# A minibinder against a Virgibacillus HAD-superfamily hydrolase

The target was a HAD-superfamily hydrolase, subfamily IIB, from Virgibacillus.

Target sequence: MSKKIVFIDIDGTLTTPDGRVPSSAKQAIRTARQNGHLMYLCTGRSKPEIIFSILEIGFDGEAFTMYRTTVAQFGPESGEIAVKGVDKYKAVKYVLNVLQIPREQSMAYGDGNNDIKMFEAVHYGVAMENATDDLKKVAREITTKAEDDGIMHSFKRHHLL

Starting binder sequence: SRQYVVIFLRPDLALAFEDLDPESDDEASLVLYRVTIDLEDPTIVIWEQISHEEAERILRENA

Backbone model:
Amino acid sequence: MSKKIVFIDIDGTLTTPDGRVPSSAKQAIRTARQNGHLMYLCTGRSKPEIIFSILEIGFDGEAFTMYRTTVAQFGPESGEIAVKGVDKYKAVKYVLNVLQIPREQSMAYGDGNNDIKMFEAVHYGVAMENATDDLKKVAREITTKAEDDGIMHSFKRHHLL
Amino acid sequence: SRQYVVIFLRPDLALAFEDLDPESDDEASLVLYRVTIDLEDPTIVIWEQISHEEAERILRENA
């Protein structure tokens, strides 16, 4: 089985609308990593937003800690605008180039137009069911929503589990 | 505030990318940061600007 490198967006892809990461997604990512696949979360954030995002995510079943911290001084609205349009293409290409991983081994999961550049950098883009129409047009696969175990279903299809 | 693309390699380690010239395809315009997170107190997050050589080392060590 060929080793894959997988880039996963956080909001609306890994998380449900209420900001929770489903246990199916956590277990799928953990199992895929145990099977030798590279699993990287890829997001656009301001510095205060990065702290918030980290507190909601774990890479193994027992390391995850859920905290909610608001940094009023910076405000989430300014970070949200800048996140849209951040060029994930350069960052993903940088990782692939440094690791010398053939593009055909690369996958990405996303839900928004800010993931179009990430999909352009990889071979196989998977859009969540709740994704924008523009992202779905460039995806090779559409999986179910995060709350419907979409990450796990797609990982099973690709034999990552 | 300035925005970054952040790629988490582990729960306690990420690389952050700042693009000083977003209209160029040149990766040399990227500024790289090591972001470390204290897993016992995840509100403690340390950002350190690093060279491309150090970022490459981190990526290879965590591949």
């Amino acid at each position: 089985m060929s080793k894959k490198i997988v880039f996963i967006d956080i909001d609306g892809t890994l998380t449900t609308p209420d900001g929770r990461v489903p246990s199916s997604a956590k277990q799928a990512i953990r199992t895929a990593r145990q099977n030798g696949h590279l699993m990287y979360l890829c997001t656009g954030r301001s510095k205060p937003e990065i702290i918030f995002s980290i507190l909601e995510i774990g890479f193994d079943g027992e390391a995850f800690t859920m905290y909610r911290t608001t940094v009023a001084q910076f405000g989430p609205e300014s970070g949200e605008i800048a996140v849209k349009g951040v060029d994930k293409y350069k960052a993903v290409k940088y990782v692939l180039n440094v690791l010398q991983i053939p593009r055909e081994q690369s996958m990405a999961y996303g839900d928004g137009n800010n993931d179009i550049k990430m999909f352009e950098a990889v071979h196989y883009g998977v859009a969540m069911e709740n994704a924008t129409d523009d992202l779905k047009k460039v995806a090779r696969e559409i999986t179910t929503k995060a709350e419907d175990d979409g990450i796990m279903h797609s990982f099973k299809r690709h034999h990552l589990l | 505030s300035r925005q970054y693309v952040v790629i988490f390699l582990r729960p306690d380690l990420a690389l952050a990318f700042e693009d000083l010239d977003p209209e160029s395809d040149d990766e040399a315009s990227l500024v790289l940061y090591r972001v470390t997170i204290d897993l016992e107190d995840p509100t403690i997050v340390i950002w350190e600007q690093i060279s491309h050589e150090e970022a490459e080392r981190i990526l290879r060590e965590n591949a």

All structures and binding changes described here were computed, not observed in experiments.

## The binder's sheet and its flanks

The first variant carried p.Thr36Asp in binder strand 3, where the threonine had no lasting contact with the target. The predicted result was a gain in binding over the starting design, and the variant became the reference, the design on which further mutations were made. Asp36 did not engage the target either, but binder Glu27 gained a hydrogen bond to the backbone of target Tyr94, and binder His52 settled against that tyrosine. Any benefit was presumably indirect.

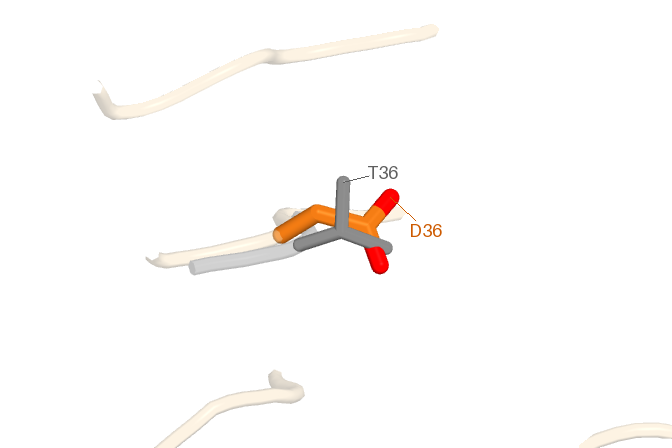
The p.Thr36Asp site, with the old side chain gray and the new one orange; target residues, blue in close-ups, are too distant to appear here. Only one of the repeated predictions is pictured each time, with dashes for its possible hydrogen bonds; the text follows the consensus of the predictions, so the two can differ.

Next, p.Val5Trp was paired with p.His52Trp. Val5, in strand 1, had rested against target Val86, Lys88 and Ala91, while His52, in the binder's helix, had touched target Tyr94. The pair was predicted to be highly detrimental to binding and was dropped. No reliable bound arrangement emerged. Tryptophan may have been too large for the valine's site, though either mutation could have been responsible.

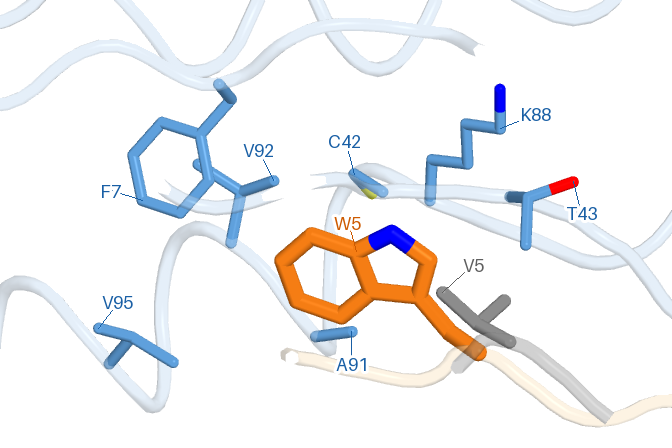
The p.Val5Trp site, laid onto the earlier design's pose, with target residues including Cys42, Lys88 and Ala91.

The mutation p.Leu30Arg replaced a strand 3 leucine lying against Lys90 and Tyr94 of a target helix. Placed in the reference, it shifted modelled binding very unfavorably and was discarded. Arg30 only grazed those residues, and binder Asp21 and Glu27 lost their contacts with them. A positive charge beside target Lys90 was probably a poor substitute for a compact nonpolar side chain.

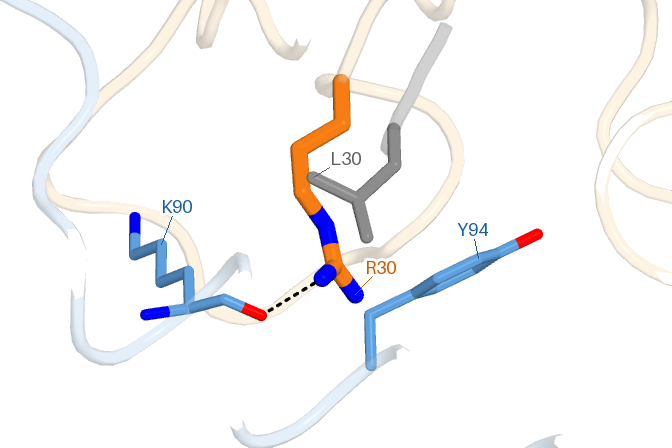
The p.Leu30Arg site with target Lys90 and Tyr94.

Another variant combined p.Val6Ser and p.Glu27Arg. Val6, in strand 1, had paired backbone to backbone with target Thr43, and loop residue Glu27 had hydrogen-bonded to target Tyr94 and Asn97. Computed binding worsened, so the reference stood. Ser6 kept its pairing and Arg27 still reached the tyrosine, but binder Leu30 and Leu32 came away from it, and binder Tyr4 lost its backbone bond to target Arg45. Serine favors strands less than valine does and may have loosened this edge, although its effect was not isolated.

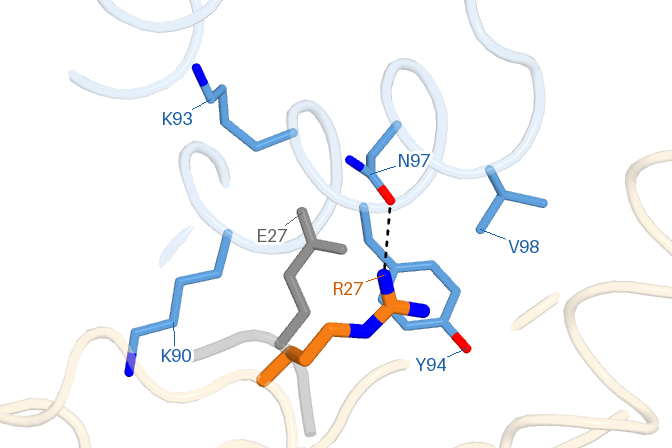
The p.Glu27Arg site with target Lys90, Lys93, Tyr94, Asn97 and Val98.

## Around target Asp87, and binder strand 4

The mutations p.Asp19Phe and p.Gln49Glu came together. Asp19, in strand 2, had formed a salt bridge with target Lys90 while sitting near the like charge of target Asp87; Gln49, in strand 4, had no stable partner on the target. With both adopted, the target was predicted to be held more tightly, and this became the reference. Phe19 lay against target Asp87, Lys90 and Ala91, while Glu49 stayed unengaged. Binder Val5, Phe8 and Pro22 gained contacts, and Asp21 and Glu27 lost some. Relieving charge repulsion and covering nonpolar surface plausibly outweighed the salt bridge, though Glu49 may also have contributed.

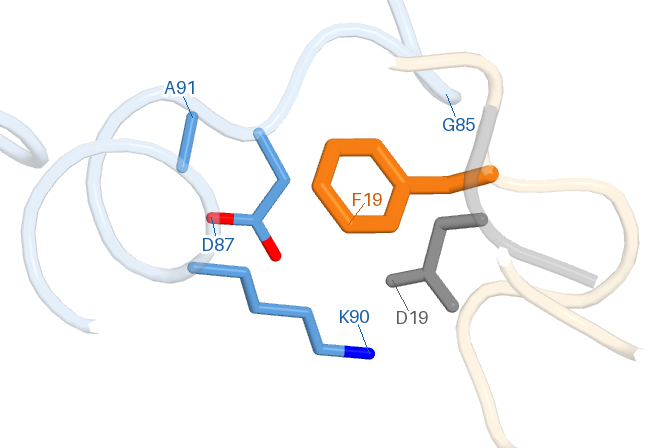
The p.Asp19Phe site with target Gly85, Asp87, Lys90 and Ala91.

Then came p.Val5Thr with p.Asp25Pro. Val5 by now touched target Val86, Asp87, Lys88 and Ala91, whereas loop residue Asp25 merely brushed target Lys90. In their presence, modelled binding appeared greatly diminished, and neither was kept. Binder Thr5 and Gln3 both lost target Val86, binder Phe8 lost target Ile10, and Pro25 made no persistent contact. A hydroxyl in a snug nonpolar site and a stiffened loop were both possible costs.

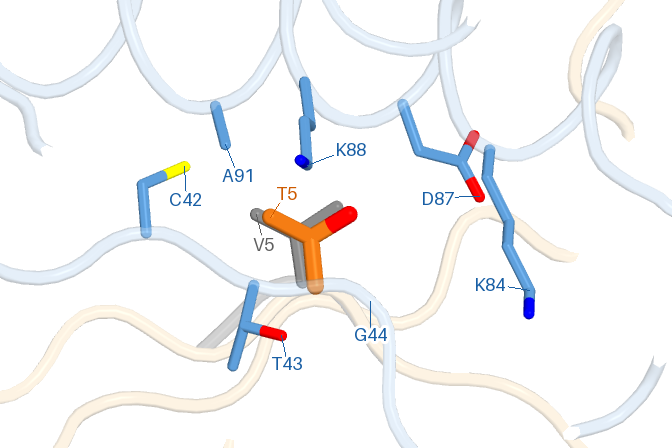
The p.Val5Thr site with target residues including Asp87, Lys88 and Ala91.

The mutations p.Ile46Glu, in strand 4, and p.Ile58Val, in the helix, replaced isoleucines that had no regular contact with the target. The computed result was a gain in binding over the reference, and both were carried forward. Neither new residue engaged the target, so the contacts did not explain the gain.

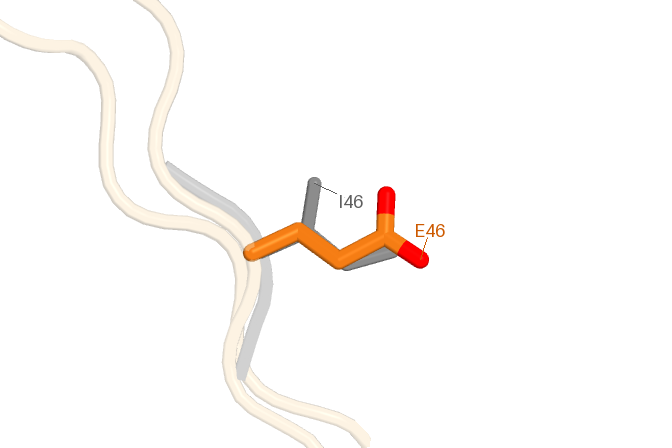
The p.Ile46Glu site, with no target residue near enough to draw.

## The binder's N-terminal segment and helix

The next pair was p.Gln3His and p.Leu59Lys. Gln3, just before strand 1, had touched target Ser46, Val83 and Val86, and helical Leu59 had nestled among target Tyr94, Val95 and Val98. The pair was judged likely to be severely detrimental to binding and was set aside. The binder could not be placed with confidence. Putting a lysine's charge into a hydrophobic patch seemed the likelier cause, but the two effects were not separated.

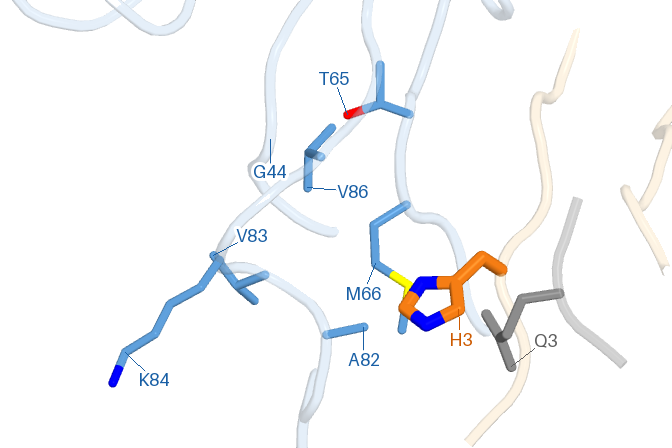
The p.Gln3His site with target residues including Gly44, Val83 and Val86.

The same glutamine, with those same contacts, was then changed alone by p.Gln3Ile. This left predicted binding about where it was, and the reference was retained. Ile3 leaned on target Arg45 and Ser46 and gave up the two valines, suggesting that this position could trade one set of neighbors for another.

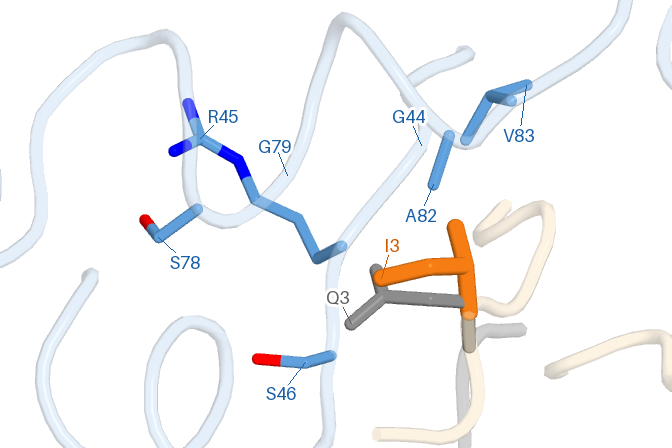
The p.Gln3Ile site with target residues including Arg45, Ser46 and Val83.

In another variant, p.Pro42Val altered a loop proline touching target Phe64, and p.Leu59Met altered the leucine on the target helix. Computed binding worsened sharply, and both were rejected. Met59 kept the leucine's partners, and Val42 added target Leu55 and Tyr67. However, binder Asp25 lost a salt bridge to target Lys90, and binder Asn62 lost a hydrogen bond to target Tyr40. These mixed changes hardly explained so large a loss; greater flexibility in the loop or the methionine may have mattered.

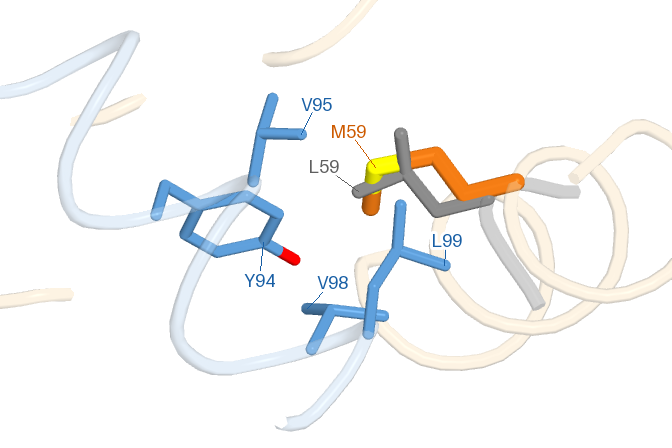
The p.Leu59Met site with target Tyr94, Val95, Val98 and Leu99.

On its own, p.Val5Thr revisited the valine seated against target Val86, Asp87, Lys88 and Ala91. Were it adopted, the target was expected to be held more weakly, so valine stayed. Thr5 hydrogen-bonded to the backbone of target Asp87, but both it and binder Gln3 lost target Val86, and binder Trp47 left target Ile50. Because threonine and valine are nearly the same shape, the new bond probably failed to repay the cost of taking a hydroxyl out of water.

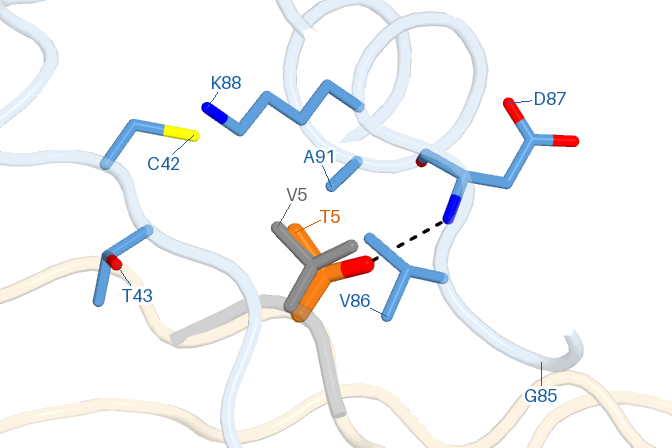
The p.Val5Thr site with target residues including Val86, Asp87, Lys88 and Ala91.

The mutations p.Arg2Gln and p.Tyr4Glu followed. Loop residue Arg2 had skimmed target Arg45, Ser46 and Lys47; Tyr4, in strand 1, had paired with the backbone of Arg45 and lain against Lys47. With both present, modelled binding appeared much diminished, and the reference stood. Glu4 kept the backbone bond but lost the lysine, Gln2 only brushed the arginine, and binder Gln3 and Val5 slipped off target Val86. Despite the nearby positive charges, an aromatic surface may have served better than a carboxylate, though losing Arg2 could also have counted.

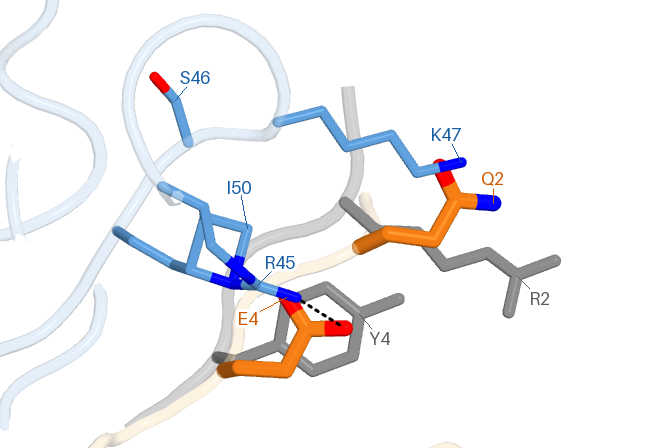
The p.Tyr4Glu and p.Arg2Gln sites with target Arg45, Ser46, Lys47 and Ile50.

In the binder's helix, p.Glu56Pro replaced a glutamate that rested on target Val98. The predicted result for binding was rough parity with the reference, and it was not taken up. Pro56 still touched that valine, although binder Asn62 lost its bond to target Tyr40. The contact apparently did not require a charge, and proline's usual cost in a helix was not evident.

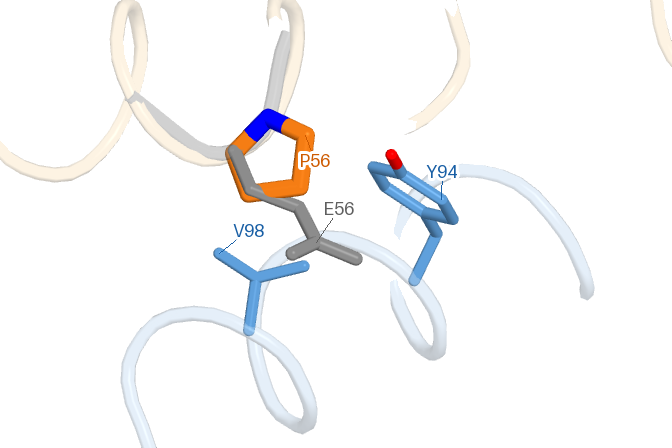
The p.Glu56Pro site with target Tyr94 and Val98.

## The two faces of the binder's sheet

The mutation p.Val6Gln was joined by p.Leu32Arg. Besides pairing with target Thr43, Val6 had touched target Ile50, and Leu32, in strand 3, had lain on target Tyr94. The combination was predicted to be strongly detrimental to binding and was dropped. The binder shifted on the target: Gln6 kept its backbone bond but lost the isoleucine, Arg32 stayed on the tyrosine, and binder Tyr4 came away from target Arg45 and Lys47. Either long polar side chain could have unsettled a hydrophobic contact.

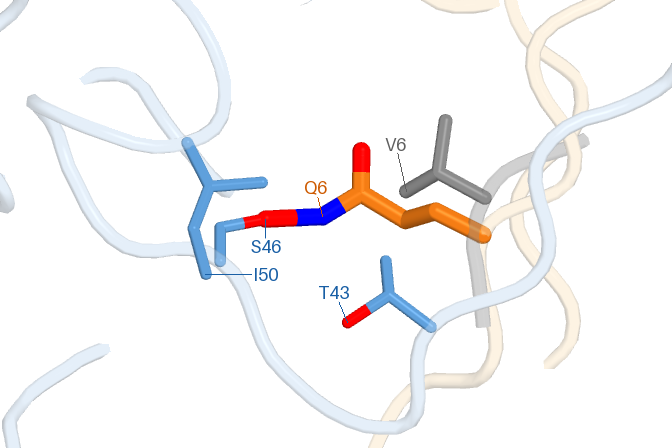
The p.Val6Gln site with target Thr43, Ser46 and Ile50.

Next were p.Gln3Tyr and p.Phe19Asp. Gln3 had touched target Ser46, Val83 and Val86, and Phe19 had covered target Gly85, Asp87, Lys90 and Ala91. Computed binding worsened, and neither was retained. Tyr3 reached only the serine. Asp19 recovered its salt bridge to target Lys90, but binder Pro22 and Asp25 lost their bonds to that lysine. This again suggested a preference for phenylalanine at binder position 19, although neither variant tested it alone.

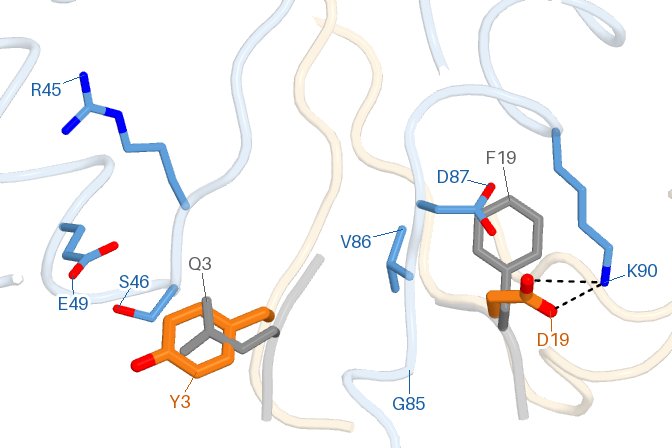
The p.Gln3Tyr and p.Phe19Asp sites with target residues including Ser46, Val86, Asp87 and Lys90.

The mutations p.Phe8Trp and p.Leu30Phe enlarged two hydrophobic residues. Phe8, in strand 1, had paired with target Leu41 and touched it along with Ile10 and Ile54; Leu30 had rested on target Tyr94. With both adopted, the target was expected to be held more weakly, so the reference stayed. Trp8 exchanged target Ile10 for Ile50 and Phe30 kept the tyrosine, while binder Gln3 and Phe19 lost contacts. Extra bulk at either site may have disturbed the fit elsewhere.

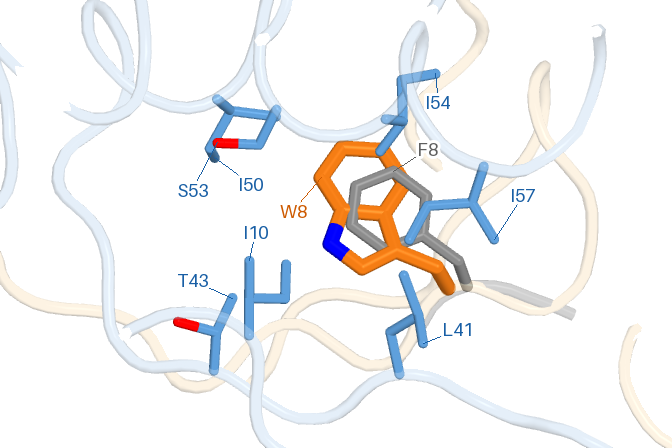
The p.Phe8Trp site with target residues including Ile10, Leu41, Ile50 and Ile54.

## The whole interface

The best design carried p.Asp19Phe, p.Thr36Asp, p.Ile46Glu, p.Gln49Glu and p.Ile58Val. It was predicted to bind far better than the starting design, with a confidently modelled interface.

Final binder sequence: SRQYVVIFLRPDLALAFEFLDPESDDEASLVLYRVDIDLEDPTIVEWEEISHEEAERVLRENA

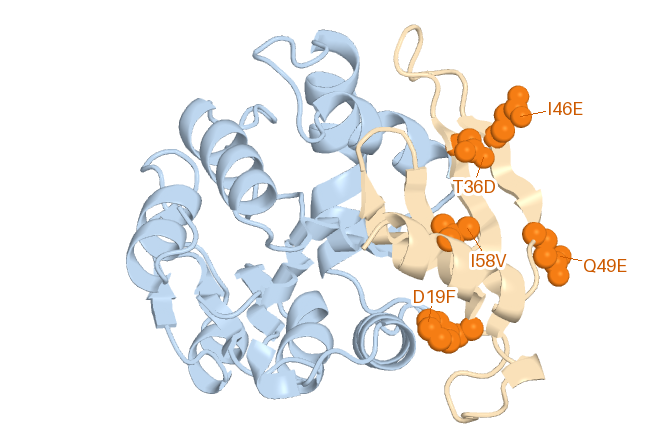
The final complex, with the target pale blue, the binder pale orange and side chains that differ from the start as orange spheres.

The predictions favored a binder that extended the target's sheet, with the backbones of binder Tyr4, Val6 and Phe8 paired to target Arg45, Thr43 and Leu41. Along that binder strand, they favored aromatic residues at positions 4 and 8 and small, branched, nonpolar ones at 5 and 6. Against the target helix bearing Lys90, Ala91, Tyr94 and Val98, they favored phenylalanine at binder position 19 and leucines at 30, 32 and 59. Single mutations supported Val5 and Leu30 directly; the other preferences were inferred from pairs.

Binder positions 3 and 56 each tolerated a substitution, and some predicted gains came from outside the contact surface. The predictions argued against polar or charged replacements at the hydrophobic positions, against an acid beside target Asp87, and against added bulk where a side chain already fitted.